# A helical minibinder against a bacterial deaminase-reductase domain protein

The starting design was a 74-residue minibinder that laid its second and third helices against a Bacteroidales protein containing a bifunctional deaminase-reductase C-terminal domain. All structures and outcomes here were computed, with each design judged at its predicted interface, and none was measured.

Target sequence: MPKIQAVTAMTLDGFLPDAADMSMRWVMNHRKGFAHWRERCDARILPHSILDLLCEKDGKGNTFTYLAEVSDSESLELLRGLSFYNLVDELIVYLLPISSGGGTSIQNILPTLQWRLHEATTFSNGICRLIYRNPRKM

Starting binder: GPTKEEIKAEMRRLAAEAVAKLGEKNPRHVARVRRVLEVVEVLVDKRTVDDGLRILARFGAYNRRVIAEAAAEQ

The two are predicted to dock like this:
Amino acid sequence: MPKIQAVTAMTLDGFLPDAADMSMRWVMNHRKGFAHWRERCDARILPHSILDLLCEKDGKGNTFTYLAEVSDSESLELLRGLSFYNLVDELIVYLLPISSGGGTSIQNILPTLQWRLHEATTFSNGICRLIYRNPRKM
Amino acid sequence: GPTKEEIKAEMRRLAAEAVAKLGEKNPRHVARVRRVLEVVEVLVDKRTVDDGLRILARFGAYNRRVIAEAAAEQ
Repeated sequence: MPKIQAVTAMTLDGFLPDAADMSMRWVMNHRKGFAHWRERCDARILPHSILDLLCEKDGKGNTFTYLAEVSDSESLELLRGLSFYNLVDELIVYLLPISSGGGTSIQNILPTLQWRLHEATTFSNGICRLIYRNPRKM
Repeated sequence: GPTKEEIKAEMRRLAAEAVAKLGEKNPRHVARVRRVLEVVEVLVDKRTVDDGLRILARFGAYNRRVIAEAAAEQ
């Protein structure tokens, strides 16, 4: 079965960071940020039918890795669709050292379940990278 | 409100409509619509009626996209 990864950034209080923020720019552009996952996936989930992916999840899979990169409202809708069908196998969160007090909530998008922490990594700029795995896939 | 069986019946109607529009010249696209239909019918049984209505709407949009893809490939 193909593996679906979603990568996002999040403020300490659970919002999508401002695209102009310096930490968000680091996440989007640095080799240890989103680029790390882009370079390792087999395909991006961009203008792609989630229903085709759902059919792949129900059939015999392959070792293919799809990446959903979340950085704006359009890509957040992709995450909402993947979450609706519980398709995300791994959730990669770049937790920024920012409390924004408002904005677009990522918490309202994710499915309600207890994720399993696989890895936590810290960077010198105060960003924490968390890799969570969907327990239904373990 | 609608029942799950009414939702599935509407899914089947949308699939038949899409298959008719795609025709014999688009066998791969027809197969995609039929495969997704099988999956979404099972999902309706496992989900709430409200979720089923959301799945129905997304299936309709999916079928329109598949038809557009087939037309662009001609």

Along binder helix 2, Arg32 formed a salt bridge with target Asp52, while Arg35, Val36 and Val39 covered a helical patch made of target Leu51, Leu54 and Cys55. Binder Leu43 met target Tyr85, and Arg47, in the following loop, hydrogen-bonded to the backbone of target Phe84. From helix 3, Asp51, Arg54 and Ile55 gathered around that phenylalanine, and Arg58 leaned on target Tyr85. Binder Tyr62 lay across target Ser49, Leu51 and Asp52, hydrogen-bonding to the aspartate.

## The contact helices and the scaffold behind them

In a word, the prediction for the first trial, binder swap Arg35Glu, was worse, and by a wide margin. Arginine had rested on target Cys55, but the glutamate variant could not be placed reliably. A negative charge near target Glu56 may have been unwelcome.

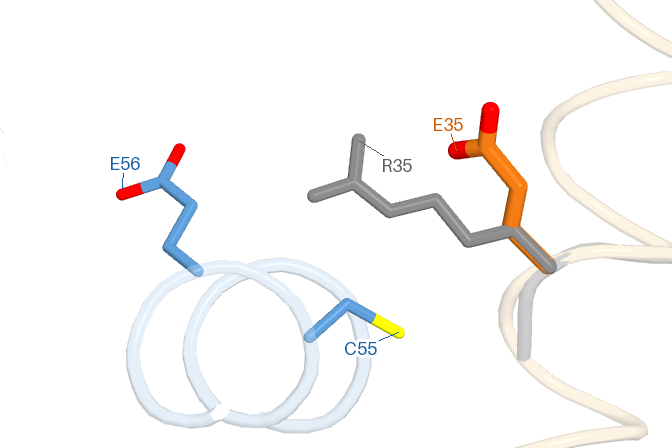
Arg35Glu overlaid on the earlier pose, with the old side chain gray, the new one orange, and target Cys55 and Glu56 blue. The close-ups each come from a single predicted structure, whose polar contacts are dashed; only those that persist from model to model count as bonds in the text.

Leu43Met/Phe59Met probably left the binder holding far less tightly, going by the prediction. Leu43 had sat against target Tyr85 and Phe59 had grazed target Leu51; with both replaced, no convincing complex emerged. Flexible methionines may have defined the surface less well, though neither swap could be blamed alone.

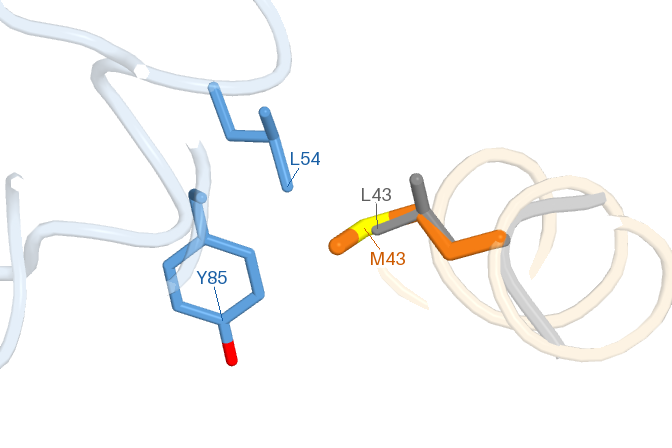
Leu43Met overlaid on the earlier pose, beside target Leu54 and Tyr85.

For Ala9Asn, the computed verdict was a loss. This helix 1 position had no consistent contact with the target, yet the binder's placement became uncertain. The contacts did not explain it, although asparagine's poorer fit in helices may have unsettled the fold.

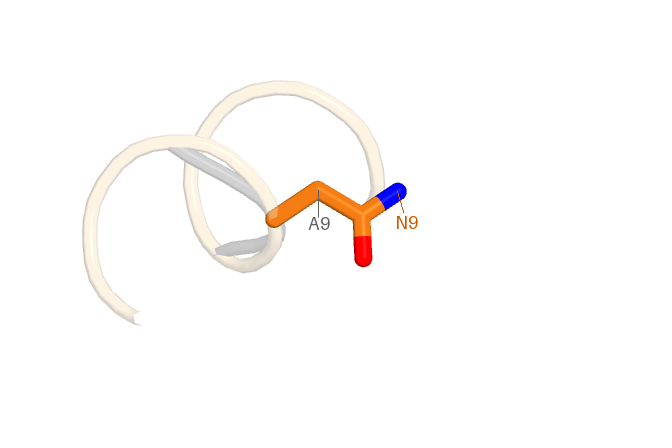
Ala9Asn overlaid on the earlier pose, with no target residue near enough to draw.

## Beside target His48

Arg65His, summed up in a word, was predicted to be better, and greatly so. Arginine had only brushed target Ser49, whereas histidine lay against target His48 and hydrogen-bonded to it. Elsewhere on helix 3, Ile55 picked up target Tyr85 and Arg58 reached target Leu51, suggesting that the compact ring helped seat the helix. This variant replaced the start as the incumbent.

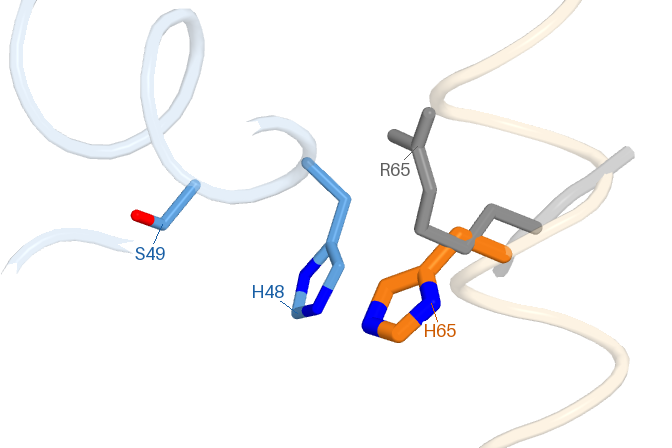
Arg65His with target His48 and Ser49.

## The loop and the hydrophobic face

Modelled binding was probably much weaker after Arg47Met/Phe59Arg, which gave no trustworthy pose. Methionine could not reproduce arginine's hydrogen bond to the target Phe84 backbone, and position 59 now carried a charge where it had skimmed the nonpolar target Leu51. Either could have done the damage.

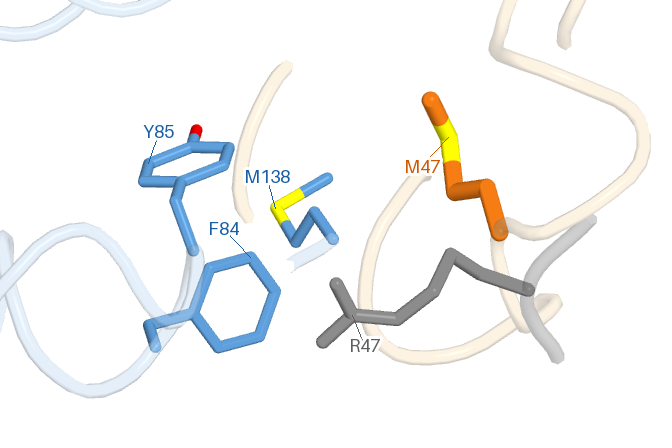
Arg47Met overlaid on the earlier pose, with target Phe84, Tyr85 and Met138.

Val36Phe drew a computed verdict of heavy loss. Valine had nestled against target Leu51 and Cys55, and with phenylalanine the binder found no dependable seat. I suspect the ring was too large for the space.

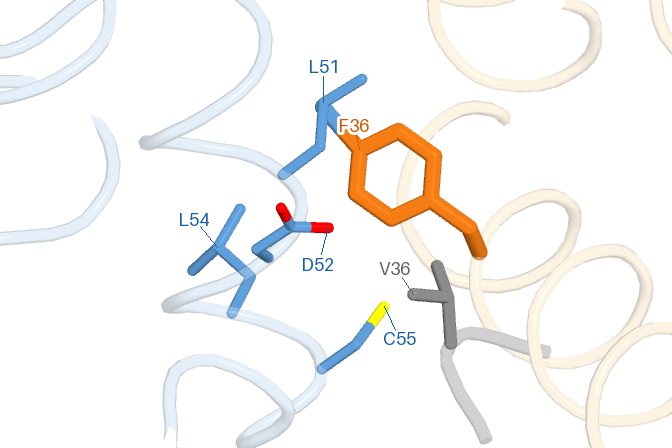
Val36Phe among target Leu51, Asp52, Leu54 and Cys55.

My word for the Glu38Lys/Val40Leu prediction would be better. Position 38 made no lasting target contact with either side chain, while Leu40 settled onto target Leu51, which valine had scarcely reached. The longer hydrophobic side chain was the likelier cause, but the swaps were never separated. The pair entered the incumbent, although binder Ile55 let go of target Tyr85, and binder Arg58 of target Leu51.

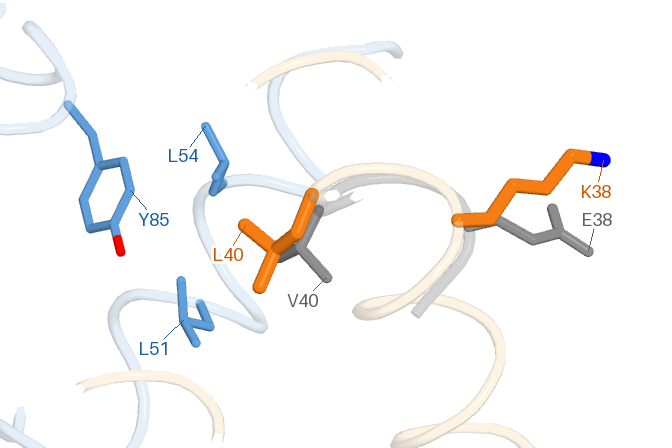
Glu38Lys/Val40Leu with target Leu51, Leu54 and Tyr85.

## Around target Phe84 and Tyr85

Arg47Asn most likely loosened the predicted grip a great deal. The hydrogen bond to the target Phe84 backbone disappeared, and binder Arg54 came off that residue too. Asparagine can donate hydrogen bonds, but it was apparently too short to do so from this loop.

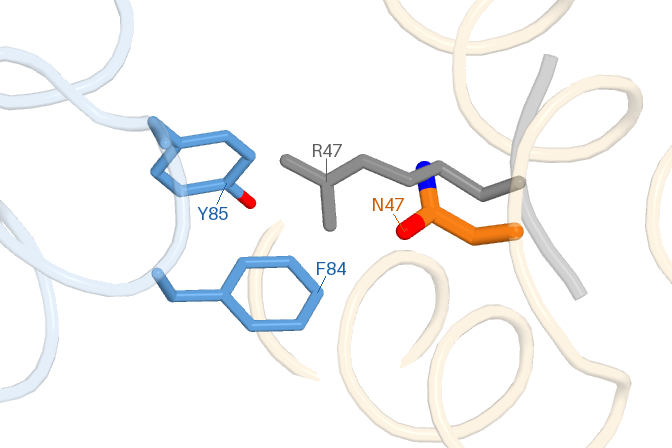
Arg47Asn with target Phe84 and Tyr85.

On Ile55Gln, the computed verdict was neutral. Glutamine kept the contact with target Phe84 and added Tyr85, while binder Leu40, Arg47 and Arg58 gained contacts with target Tyr85, Phe84 and Leu51, respectively. The cost of partly burying an amide may have cancelled the extra packing. Isoleucine stayed.

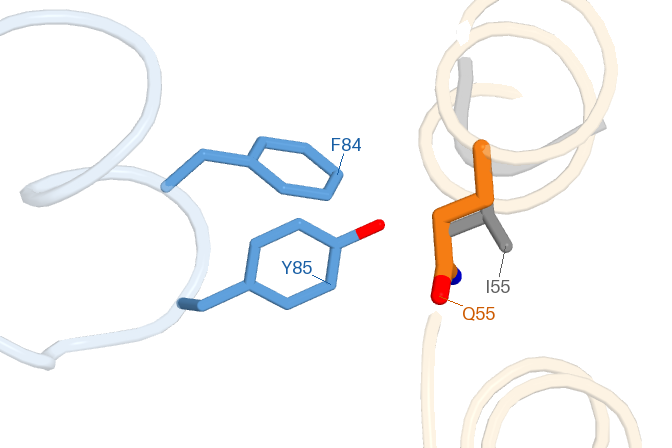
Ile55Gln with target Phe84 and Tyr85.

## Between target Leu51 and Cys55

One word covered the prediction for Val36Ile: worse. Isoleucine touched target Leu51 and Cys55 just as valine had, so the contacts offered no explanation. Perhaps even one extra carbon crowded the site.

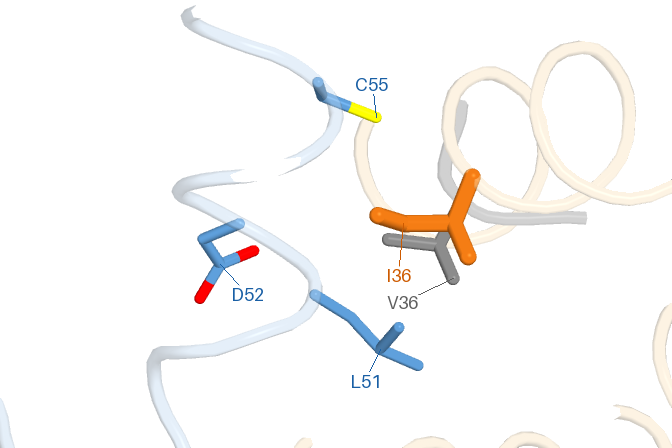
Val36Ile with target Leu51, Asp52 and Cys55.

Val36Gln probably left the modelled complex far weaker. Glutamine retained valine's partners and even added a hydrogen bond to the target Leu51 backbone. That bond apparently could not pay for squeezing a longer, polar side chain into a snug nonpolar spot.

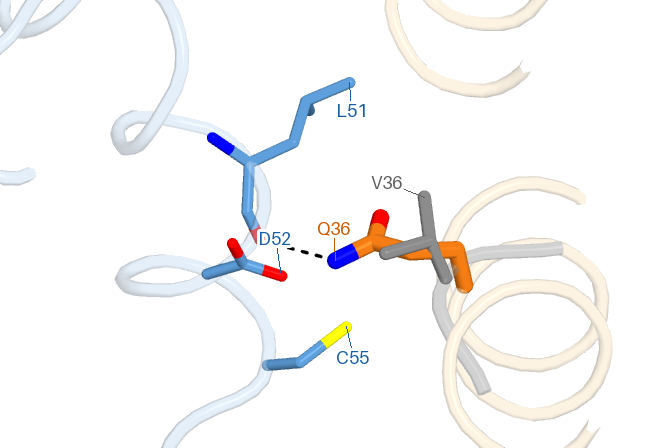
Val36Gln with target Leu51, Asp52 and Cys55.

## Along helix 3 and the adjoining loop

His65Thr came back as a predicted loss. In this incumbent, histidine rested on target His48 without a steady hydrogen bond. Threonine still touched that residue, but presumably offered less surface than a flat ring.

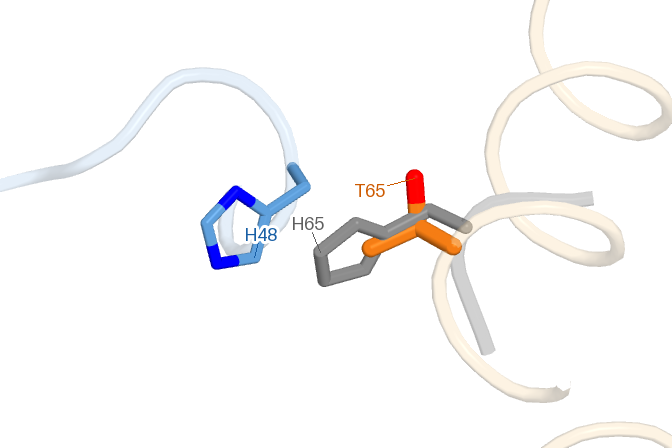
His65Thr with target His48.

If I had to give Arg54Tyr a word, the prediction would make it neutral. Tyrosine took over the contact with target Phe84, and binder Arg47 also settled against that residue, while binder Arg58 lost target Tyr85. It looked like an even trade, and the incumbent kept Arg54.

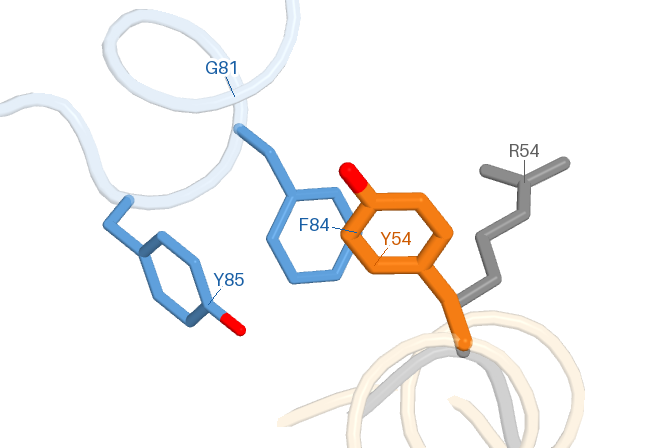
Arg54Tyr with target Gly81, Phe84 and Tyr85.

With His65Ser, the binder was expected to hold less tightly. Serine hardly reached target His48, which, like the threonine result, suggested that a small hydroxyl-bearing side chain could not stand in for the ring.

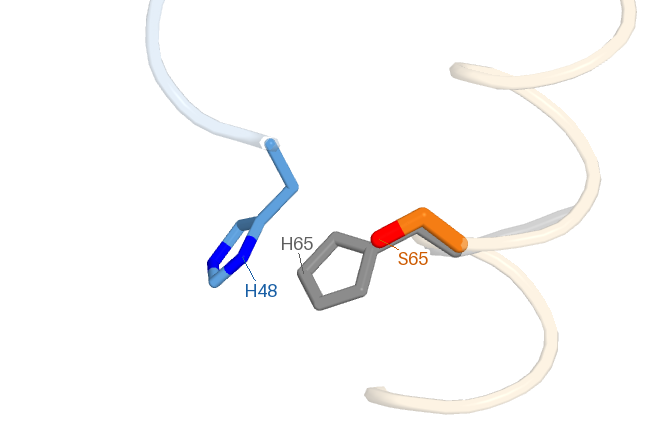
His65Ser with target His48.

The computed verdict on Arg47Trp/Arg54Tyr was a large loss. Tryptophan lay against target Phe84 and Tyr85 but gave up the backbone hydrogen bond. Binder Tyr54 sat on target Arg80 instead of Phe84, and binder Arg58 left target Tyr85. Since Arg54Tyr alone had been neutral, the fault seemed to lie with Arg47Trp, by itself or in combination.

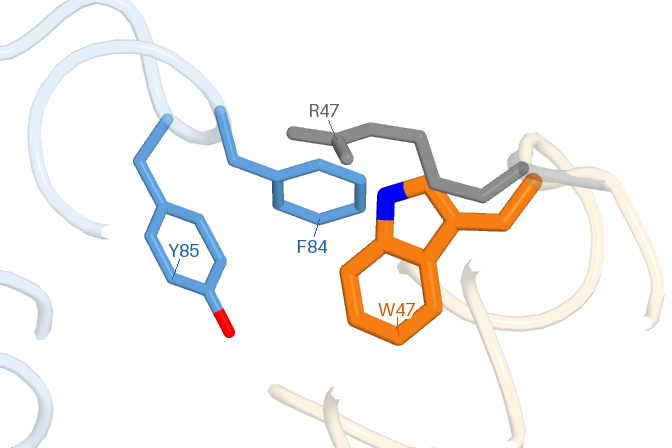
Arg47Trp with target Phe84 and Tyr85, the old binder overlaid on the new pose.

For Arg58Asp, the prediction in a word was better. Arginine had lain across target Phe84 and Tyr85; aspartate stayed against Tyr85 and hydrogen-bonded to it, and binder Ile55 regained that tyrosine. A carboxylate is a good acceptor for a tyrosine hydroxyl, which plausibly explained the gain. Asp58 joined the incumbent.

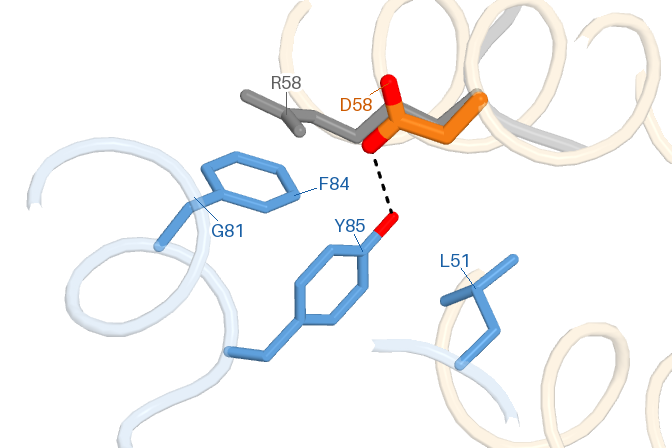
Arg58Asp with target Leu51, Gly81, Phe84 and Tyr85.

His65Phe probably left predicted binding about as tight as before. Histidine was again hydrogen-bonded to target His48 in this incumbent, and phenylalanine kept only the packing. Taken with arginine, threonine and serine, this implied that the ring mattered more than the bond. Histidine was retained.

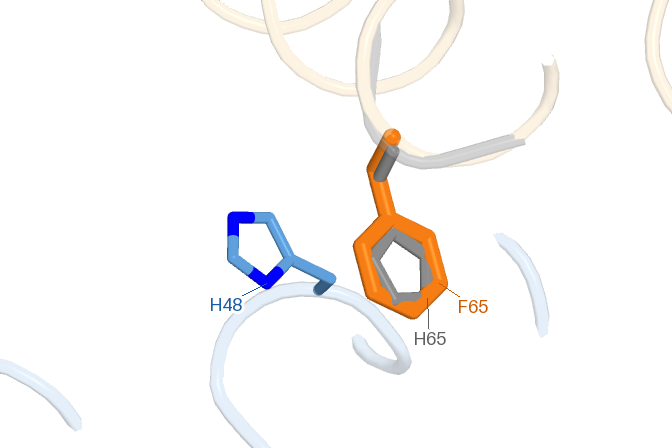
His65Phe with target His48.

## Facing target Cys55 and Phe84

Val36Phe/Asp51Trp received a computed verdict of severe loss. Binder Val36 had touched target Leu51 and Cys55, and binder Asp51 had touched target Phe84, but the variant had no reliable placement. Val36Phe had been enough to do this in an earlier incumbent, so little could be concluded about the tryptophan.

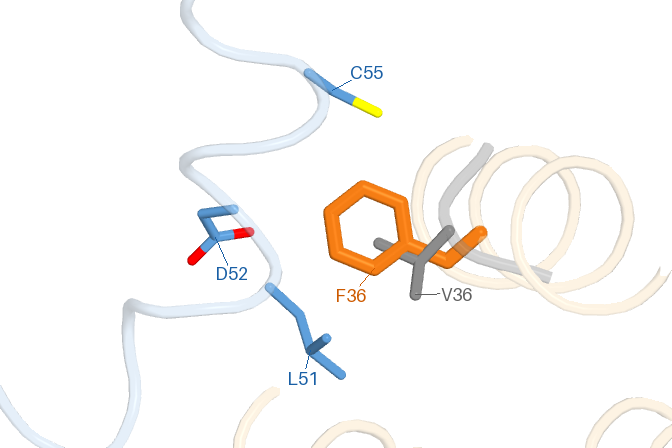
Val36Phe with target Leu51, Asp52 and Cys55.

Neutral was the word for the Val36Ser prediction. Serine lost target Leu51 and only grazed Cys55, at little apparent cost. Although the incumbent had changed since the isoleucine and glutamine trials, this suggested that avoiding bulk here mattered more than making hydrophobic contact. Valine stayed.

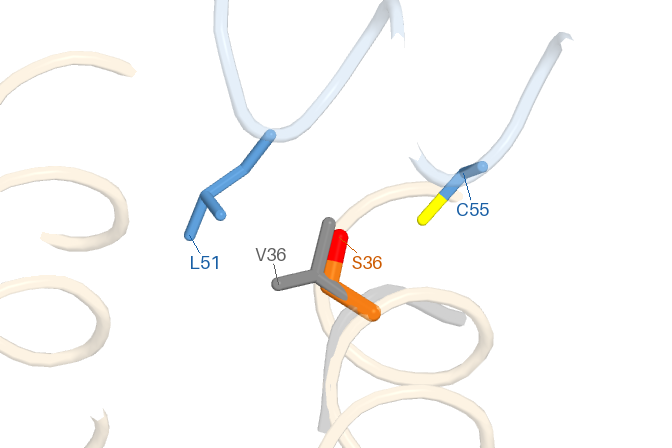
Val36Ser with target Leu51 and Cys55.

## The whole interface

The best design carried Glu38Lys/Val40Leu/Arg58Asp/Arg65His. It ranked far above the start, and its interface was predicted with confidence.

Final binder: GPTKEEIKAEMRRLAAEAVAKLGEKNPRHVARVRRVLKVLEVLVDKRTVDDGLRILADFGAYNRHVIAEAAAEQ

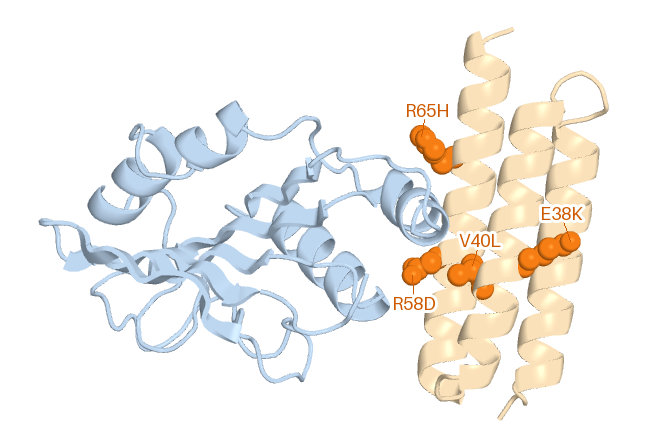
The final complex, with the target pale blue, the binder pale orange, and side chains that differ from the start as orange spheres.

The predictions favored a binder that covered the target's Leu51, Leu54 and Cys55 patch and its Phe84 and Tyr85 pair with a largely aliphatic face, flanked by specific anchors. On the binder, those anchors were arginine at 47 to reach the target Phe84 backbone, aspartate at 58 to hydrogen-bond with target Tyr85, and a ring at 65, histidine or phenylalanine, against target His48. Leucine at 40 was favored in company with Lys38. Position 36 needed to stay small, whereas 54 tolerated tyrosine and 55 glutamine. Binder Arg32 and Tyr62 engaged target Asp52, and binder Val39 covered target Leu54 and Cys55, but these were never varied.

The predictions argued against side chains larger than valine at binder position 36, glutamate at 35, asparagine at 9, small polar residues at 65 and giving up Arg47. Changes to binder Leu43 and Phe59 also fared badly, though they were tried only within paired swaps.